# Mutating a minibinder against a Paracoccaceae pseudouridine synthase

Target, pseudouridine synthase from Paracoccaceae: MQALAEGQQTISKIPTTRIDKLLSSMGYGSRKEIARLAKVGGITLDGADLPDATKRIAVTPDLPARMRIDGEALDPVEGLVLLLNKPLGMTCSHKESGALVYDILPPRWRHRDPAISTIGRLDKQTSGLLLMTDDGVSFTASSAPKA

Starting minibinder: MTFTIRHNGRPMRVEARHDEATNTRSYDLRMPGSPDKPEIHVHIEQLPNNKARVRNIRVLDGVETERTEIYFFGPGVVLVKPIRLQ

Here is the predicted structure of the unmutated complex.
Amino acid sequence: MQALAEGQQTISKIPTTRIDKLLSSMGYGSRKEIARLAKVGGITLDGADLPDATKRIAVTPDLPARMRIDGEALDPVEGLVLLLNKPLGMTCSHKESGALVYDILPPRWRHRDPAISTIGRLDKQTSGLLLMTDDGVSFTASSAPKA
Amino acid sequence: MTFTIRHNGRPMRVEARHDEATNTRSYDLRMPGSPDKPEIHVHIEQLPNNKARVRNIRVLDGVETERTEIYFFGPGVVLVKPIRLQ
């Protein structure tokens, strides 16, 4: 643990992880694919190449502002919220047959761990705006009539 | 409907609403503040023409700041973009 000035100690230890593990869990590819991408300059941090994807990196809330993958800013590491315009005929439920809303996500978000899920759901025959998130969703008991 | 999700280890309350007159949806996300952390309100509303408005309002020490972003899905595009909560 590094010694920190009292004014800088507003947070606990900053977690670290291997770059290849982090990006793989975020859906950017297998560890092997990420290593390959790193070697060809596809991963940068603060504008500098990160050619060795086995190195560890501090996972801070500002990391998406500092890191680029294939020239695009890194997705939020924790707390990704997606806006989905759900089409008619697709279902939010794995228990129903037919096309799942998850199937229209690009591979990066379909393969993300923790898995992305909907915040609430829309019926199969309803279209509209639906939020999705990579954080666990708990239903708050609000079965009382709406105010 | 009301849901609770976690964002960066803190609980965030989500209220989903449906305006029956316009058949549009909106979401109100709220993370309460504390003496050293801002209160965060994010209002997301469906707009016509495959757009959504995201208003991110932060309150710290009684000072309110706001960032508003418009997300456009395009005709025939159903994919959602990530939103910035901080």

All structures and binding effects here were computed, and none is an experimental finding.

## 1. R6E, L29V, N50K, Y71F

This mutant, modelled with the target, seemed a far weaker binder than the starting design. Binder R6 had rested against target D135, L29 had grazed target L131, N50 had hydrogen-bonded to target N85, and Y71 had touched target L83. The mutant had no reliable pose, and no single mutation could be blamed.

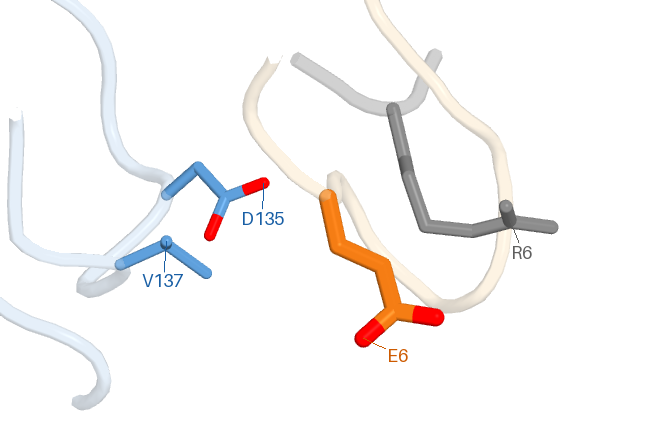
R6E near target D135 and V137, with the old side chain gray, the new one orange and target residues blue. Only one of the repeated predictions is pictured each time, with dashes for its possible hydrogen bonds; a bond that most other predictions lack is treated as absent in the text.

## 2. I5N

I5N was predicted to lower affinity. Binder I5, in the first strand, had nestled against target I119 and V137, whereas asparagine only brushed target D135. The pose shifted, and binder T4 lost its backbone pairing with target S138. A polar amide probably suited this hydrophobic patch poorly.

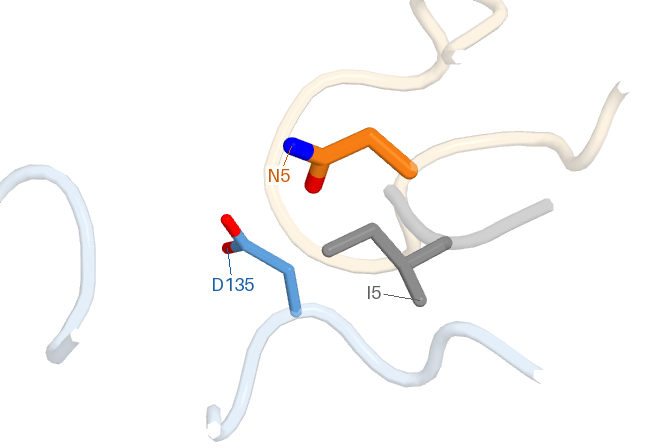
I5N near target D135, with the old binder overlaid on the new pose.

## 3. R6T, R25E, Y27N, F73Y

Against the target, these mutations made for a far worse predicted binder. Originally, binder R6 met target D135, R25 met target L122 and L129, Y27 covered target L129 through L131, and F73 met target L83, N85 and L129. No dependable pose emerged. Lost leucine contacts were a plausible cause, though the effects could not be separated.

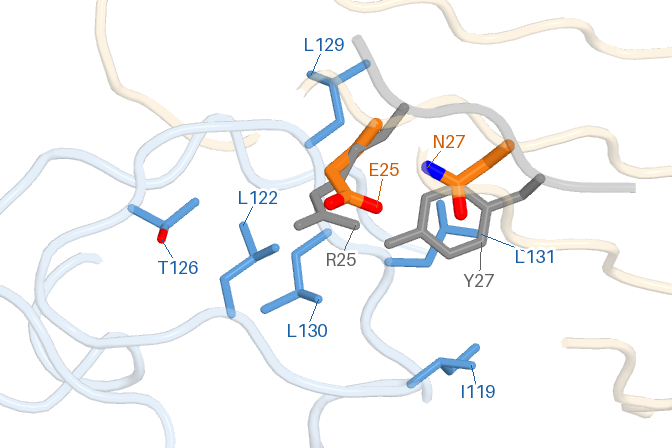
Y27N and R25E near target L122, L129, L130 and L131.

## 4. L79N

L79N, in the binder's seventh strand, favored binding in the model and was carried forward. Leucine had leaned on target W109, while asparagine formed a backbone-to-backbone hydrogen bond with target N85. Elsewhere, binder R6 gained a salt bridge with target E78, and I5 reached target T133, although some hydrophobic contacts disappeared. Since the new bond at 79 used the backbone, the benefit may have come from how the strand settled.

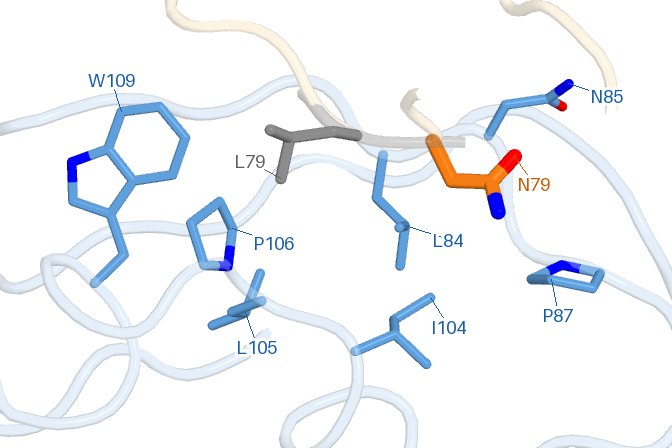
L79N near target N85, P87, I104 and W109.

## 5. N8K, Y27A, F73Y, L85Y

The modelled mutant seemed a far weaker binder than the best design so far. Binder K8 touched target V77 and E78, without asparagine's hydrogen bonds to target P61 and E78. Binder A27 lost the target's L129 through L131, and Y73 lost target L83 and N85. Binder residue 85 moved from target V81 to P61 and D62. The pose shifted, with no single mutation identifiable as the cause.

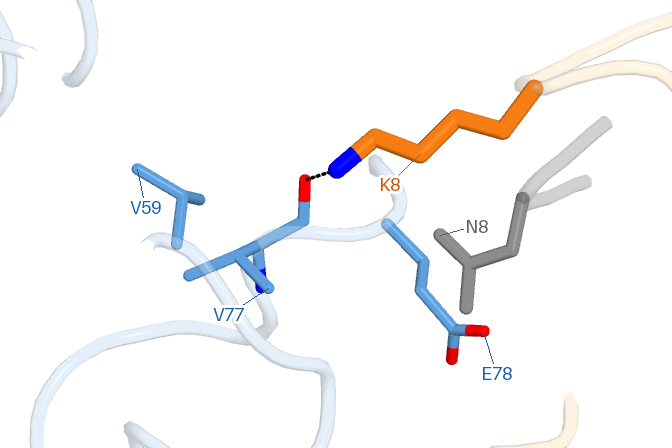
N8K near target V59, V77 and E78, with the old binder overlaid on the new pose.

## 6. M1F

M1F was classed as affinity-lowering in the prediction. Binder M1 had lain against target F139 and S143, but phenylalanine found no lasting contact. Binder T4 also lost its backbone pairing with target S138. Flexible methionine perhaps fitted the end of this strand better than a rigid ring.

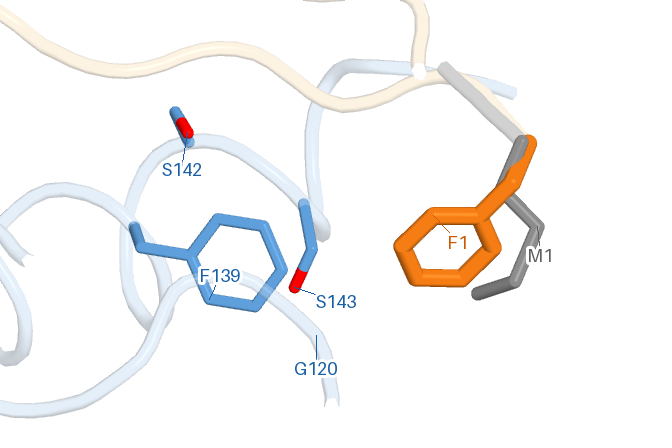
M1F near target G120, F139, S142 and S143.

## 7. R17S

R17S made for a worse computed binder. Neither side chain at this second-strand position held a target contact, leaving the result without a direct explanation. Elsewhere some contacts formed, while binder H7 lost target P76 and G79, and N8 lost target P61.

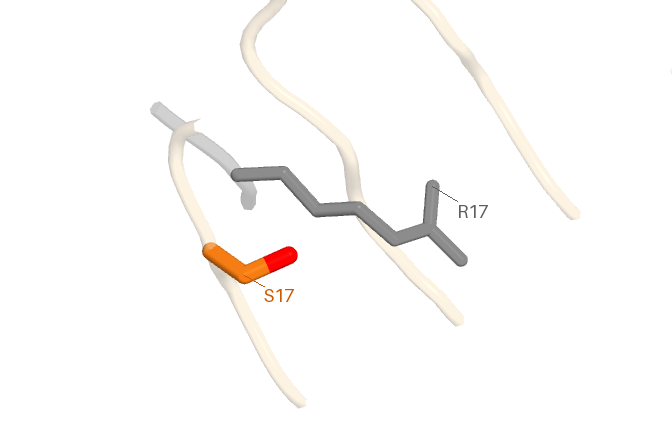
R17S, with no target residue close enough to draw.

## 8. Q46L

Q46L, in the binder's fourth strand, had a roughly neutral influence on predicted binding and was not kept. Glutamine and leucine both rested against target L129, suggesting that either supplied enough nonpolar surface. Binder R25 lost its hydrogen bond to that residue's backbone without an evident penalty.

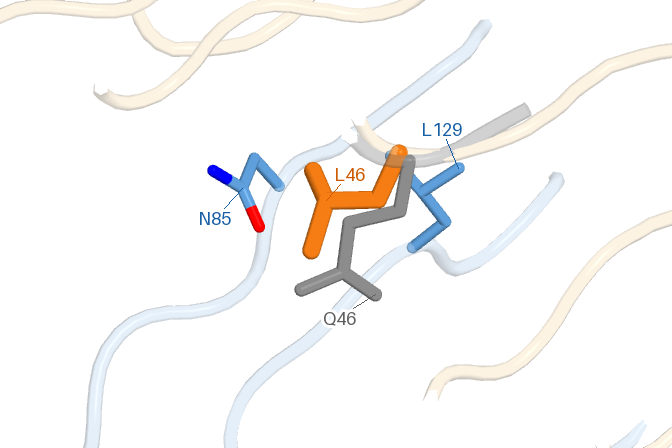
Q46L near target N85 and L129.

## 9. G74D, V77M, K81R, P82R

Modelled in complex, this mutant seemed a stronger binder, and all four mutations joined L79N in the best design so far. Binder residue 74 stayed clear of the target, M77 newly grazed target N85, and R81 retained lysine's backbone pairing with target L83. Binder P82 had touched target W109; arginine kept that contact, added target L80 and L82, and formed a salt bridge with target D75.

Arginine's long hydrocarbon stem and charged tip plausibly suited this hydrophobic patch bordered by an acid, but P82R was never tested alone.

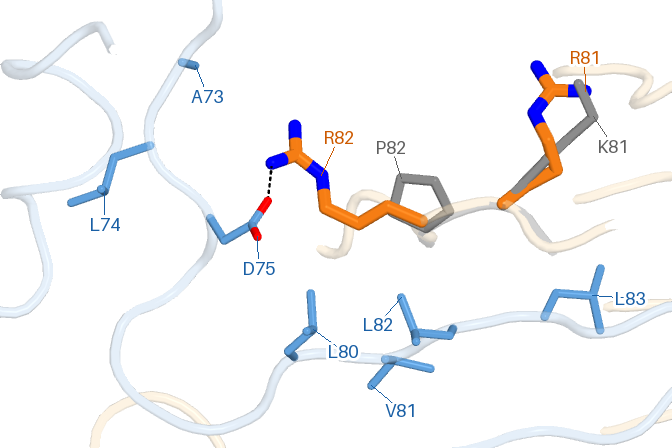
P82R and K81R near target D75, L80, L82 and L83.

## 10. I5L, L29F, E45M, A52Q

This mutant was predicted to have much lower affinity. Binder I5 had sat against target I119 and T133, whereas leucine lost I119 and only skimmed T133 and nearby residues. Binder F29 added target V81 to its L131 contact, M45 lost a faint touch on target L129, and Q52 stayed against L129. Binder Y27 also lost its hydrogen bond to target L129. A poorer fit at position 5 may have contributed, but was not isolated.

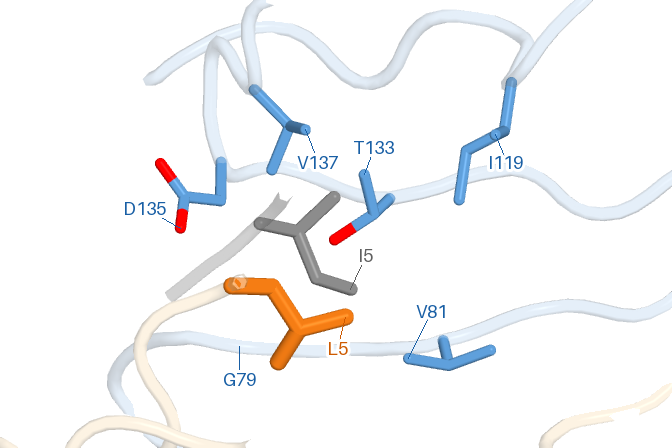
I5L near target G79, V81, I119, T133, D135 and V137.

## 11. N23D

N23D left the binder essentially unchanged in predicted affinity and was not retained. Neither asparagine nor aspartate engaged the target from this third-strand position, which probably made the added charge tolerable. Nearby binder R25 and Y27 lost hydrogen bonds to target L129 and L131, respectively, at no clear cost.

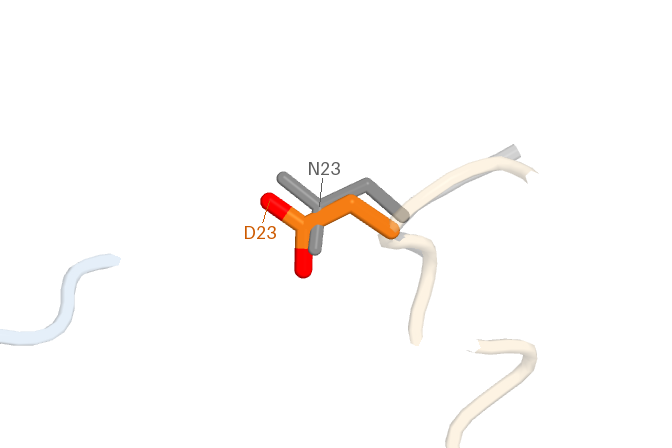
N23D, with no target residue close enough to draw.

## 12. Y27R

Y27R, in the binder's third strand, strongly disfavored binding in the model. Tyrosine had covered target L129, L130 and L131 and hydrogen-bonded to the backbone of L129 and L131. Arginine held none of this, and the pose shifted. Alanine and asparagine here had also appeared in mutants predicted to bind far worse, consistent with the leucines preferring a broad, uncharged ring.

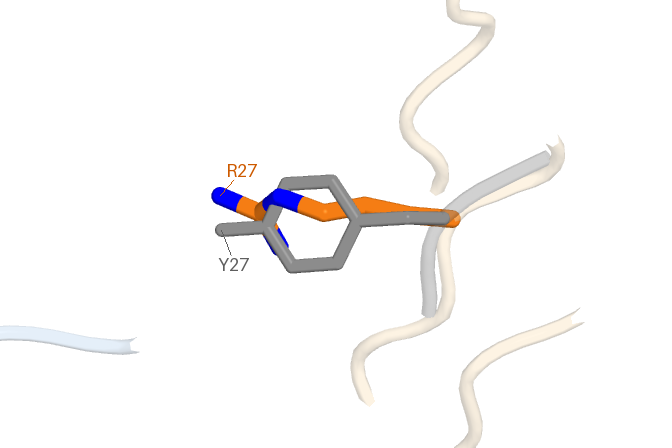
Y27R, with the old binder overlaid on the new pose and no target residue close enough to draw.

## 13. N79R

The modelled N79R mutant seemed a weaker binder. Arginine preserved the backbone bond with target N85 and added contacts with target P87 and I104, while binder V78 lost its hold on I104. Asparagine had now outperformed both leucine and arginine, suggesting that a compact polar side chain fitted best.

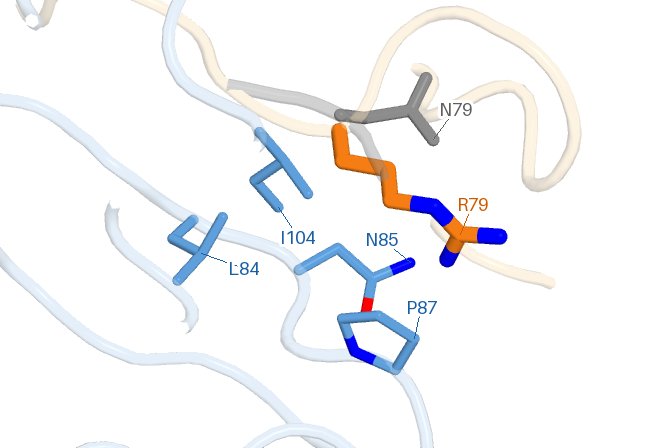
N79R near target L84, N85, P87 and I104.

## 14. V78E

V78E was predicted to roughly preserve affinity and was not adopted. Binder V78 had reached from a loop to target P87 and I104, while glutamate made no persistent contact. The valine's contacts therefore seemed dispensable, and their loss alone was unlikely to explain the N79R result.

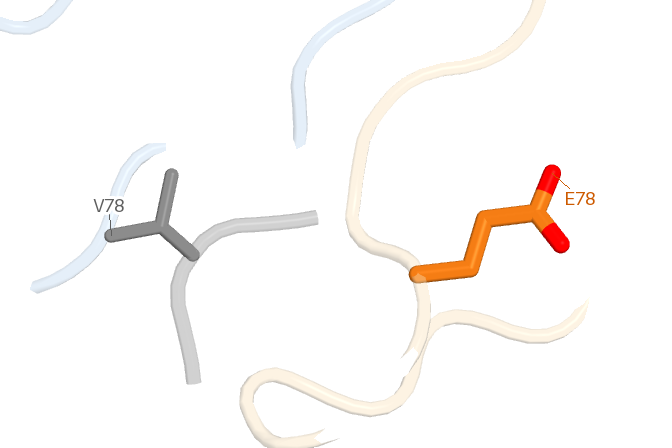
V78E, with the old binder overlaid on the new pose and no target residue close enough to draw.

## 15. M77F

Against the target, M77F made for a much the same predicted binder, so methionine stayed. Binder M77 had only brushed target N85, and phenylalanine lost that touch. This loop side chain probably contributed little to the interface.

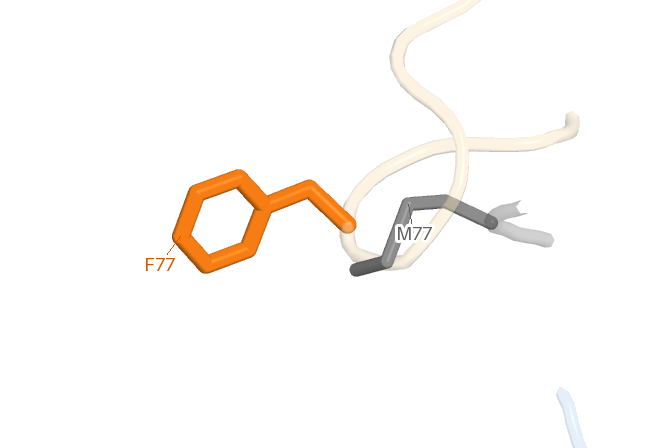
M77F, with the old binder overlaid on the new pose and no target residue close enough to draw.

## 16. L85H

L85H, near the binder's C-terminus, strongly disfavored predicted binding. Leucine had lightly touched target G79 and V81, and histidine kept neither contact. Target N85 switched its backbone pairing from binder N79 to G76, and binder V80 lost target L105. The penalty exceeded what leucine's faint contacts would suggest, so it may have reflected a repositioning of the neighboring strand.

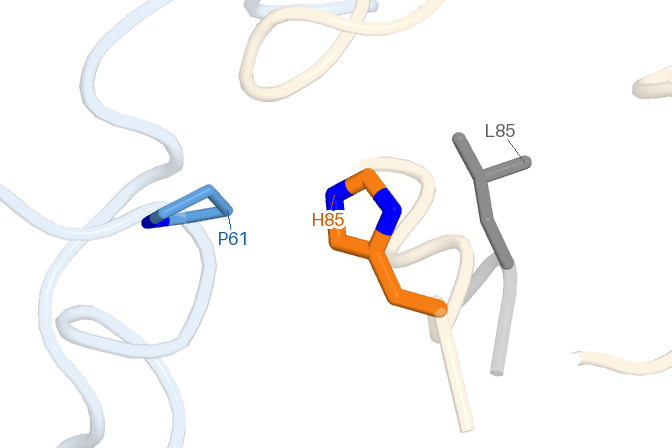
L85H near target P61, with the old binder overlaid on the new pose.

## 17. R25I

In the modelled complex, R25I seemed a far weaker binder. Binder R25 had stretched from the third strand to target L122 and hydrogen-bonded to the backbone of target L129. Isoleucine merely grazed L129, the pose shifted, and binder I5 and H7 lost contacts. Arginine's reach probably mattered, since other mutants had tolerated losing the hydrogen bond.

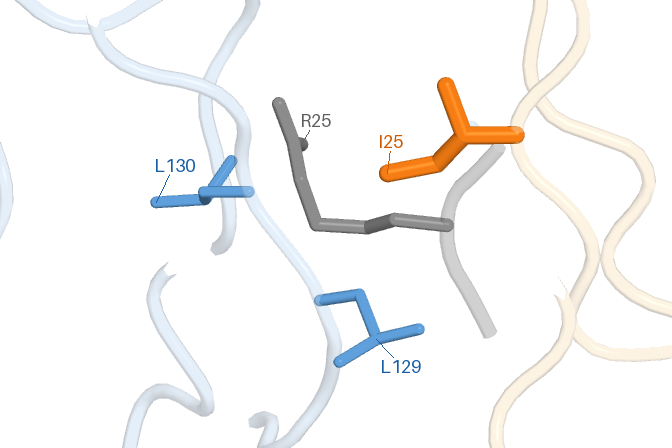
R25I near target L129 and L130, with the old binder overlaid on the new pose.

## The best design and what the target wanted

The best design overall was mutant 9, carrying G74D, V77M, L79N, K81R and P82R. It was predicted to bind far better than the starting design, with a confidently modelled interface.

Final sequence: MTFTIRHNGRPMRVEARHDEATNTRSYDLRMPGSPDKPEIHVHIEQLPNNKARVRNIRVLDGVETERTEIYFFDPGMVNVRRIRLQ

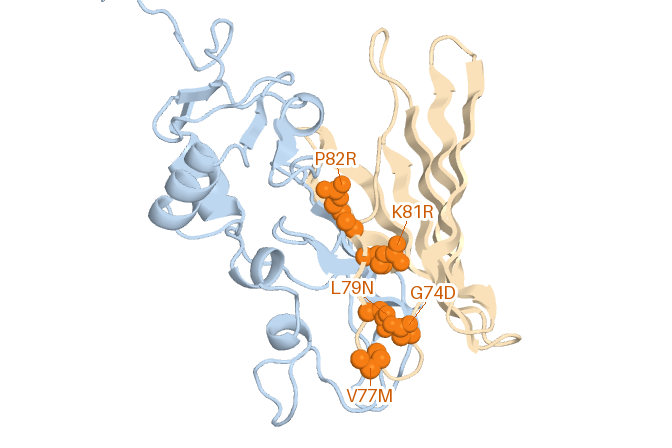
The final complex, with the target pale blue, the binder pale orange and side chains differing from the start as orange spheres.

The predictions favored hydrophobic cover of the target's strands, flanked by backbone pairing. On one side, binder T2 and T4 paired with target T140 and S138, flexible M1 met target F139, and hydrophobic F3 and I5 covered target I119. Binder R6 and N8 supplied a salt bridge and hydrogen bonds to target E78. Centrally, the model preferred aromatic Y27 over target L129 through L131, with long R25 reaching target L122.

On the other side, binder N79, R81 and I83 paired through their backbones with target N85, L83 and V81. The predictions favored compact, polar asparagine at binder position 79 and leucine at 85. Binder R82, spanning target W109 and D75, belonged to the favored combination, though its individual share remained unknown.

Binder positions 23, 46, 77 and 78 tolerated the substitutions tried. The predictions argued against a ring at binder position 1, a polar amide at 5, serine at 17, a short branched residue at 25, loss of the ring at 27, arginine at 79 and histidine at 85.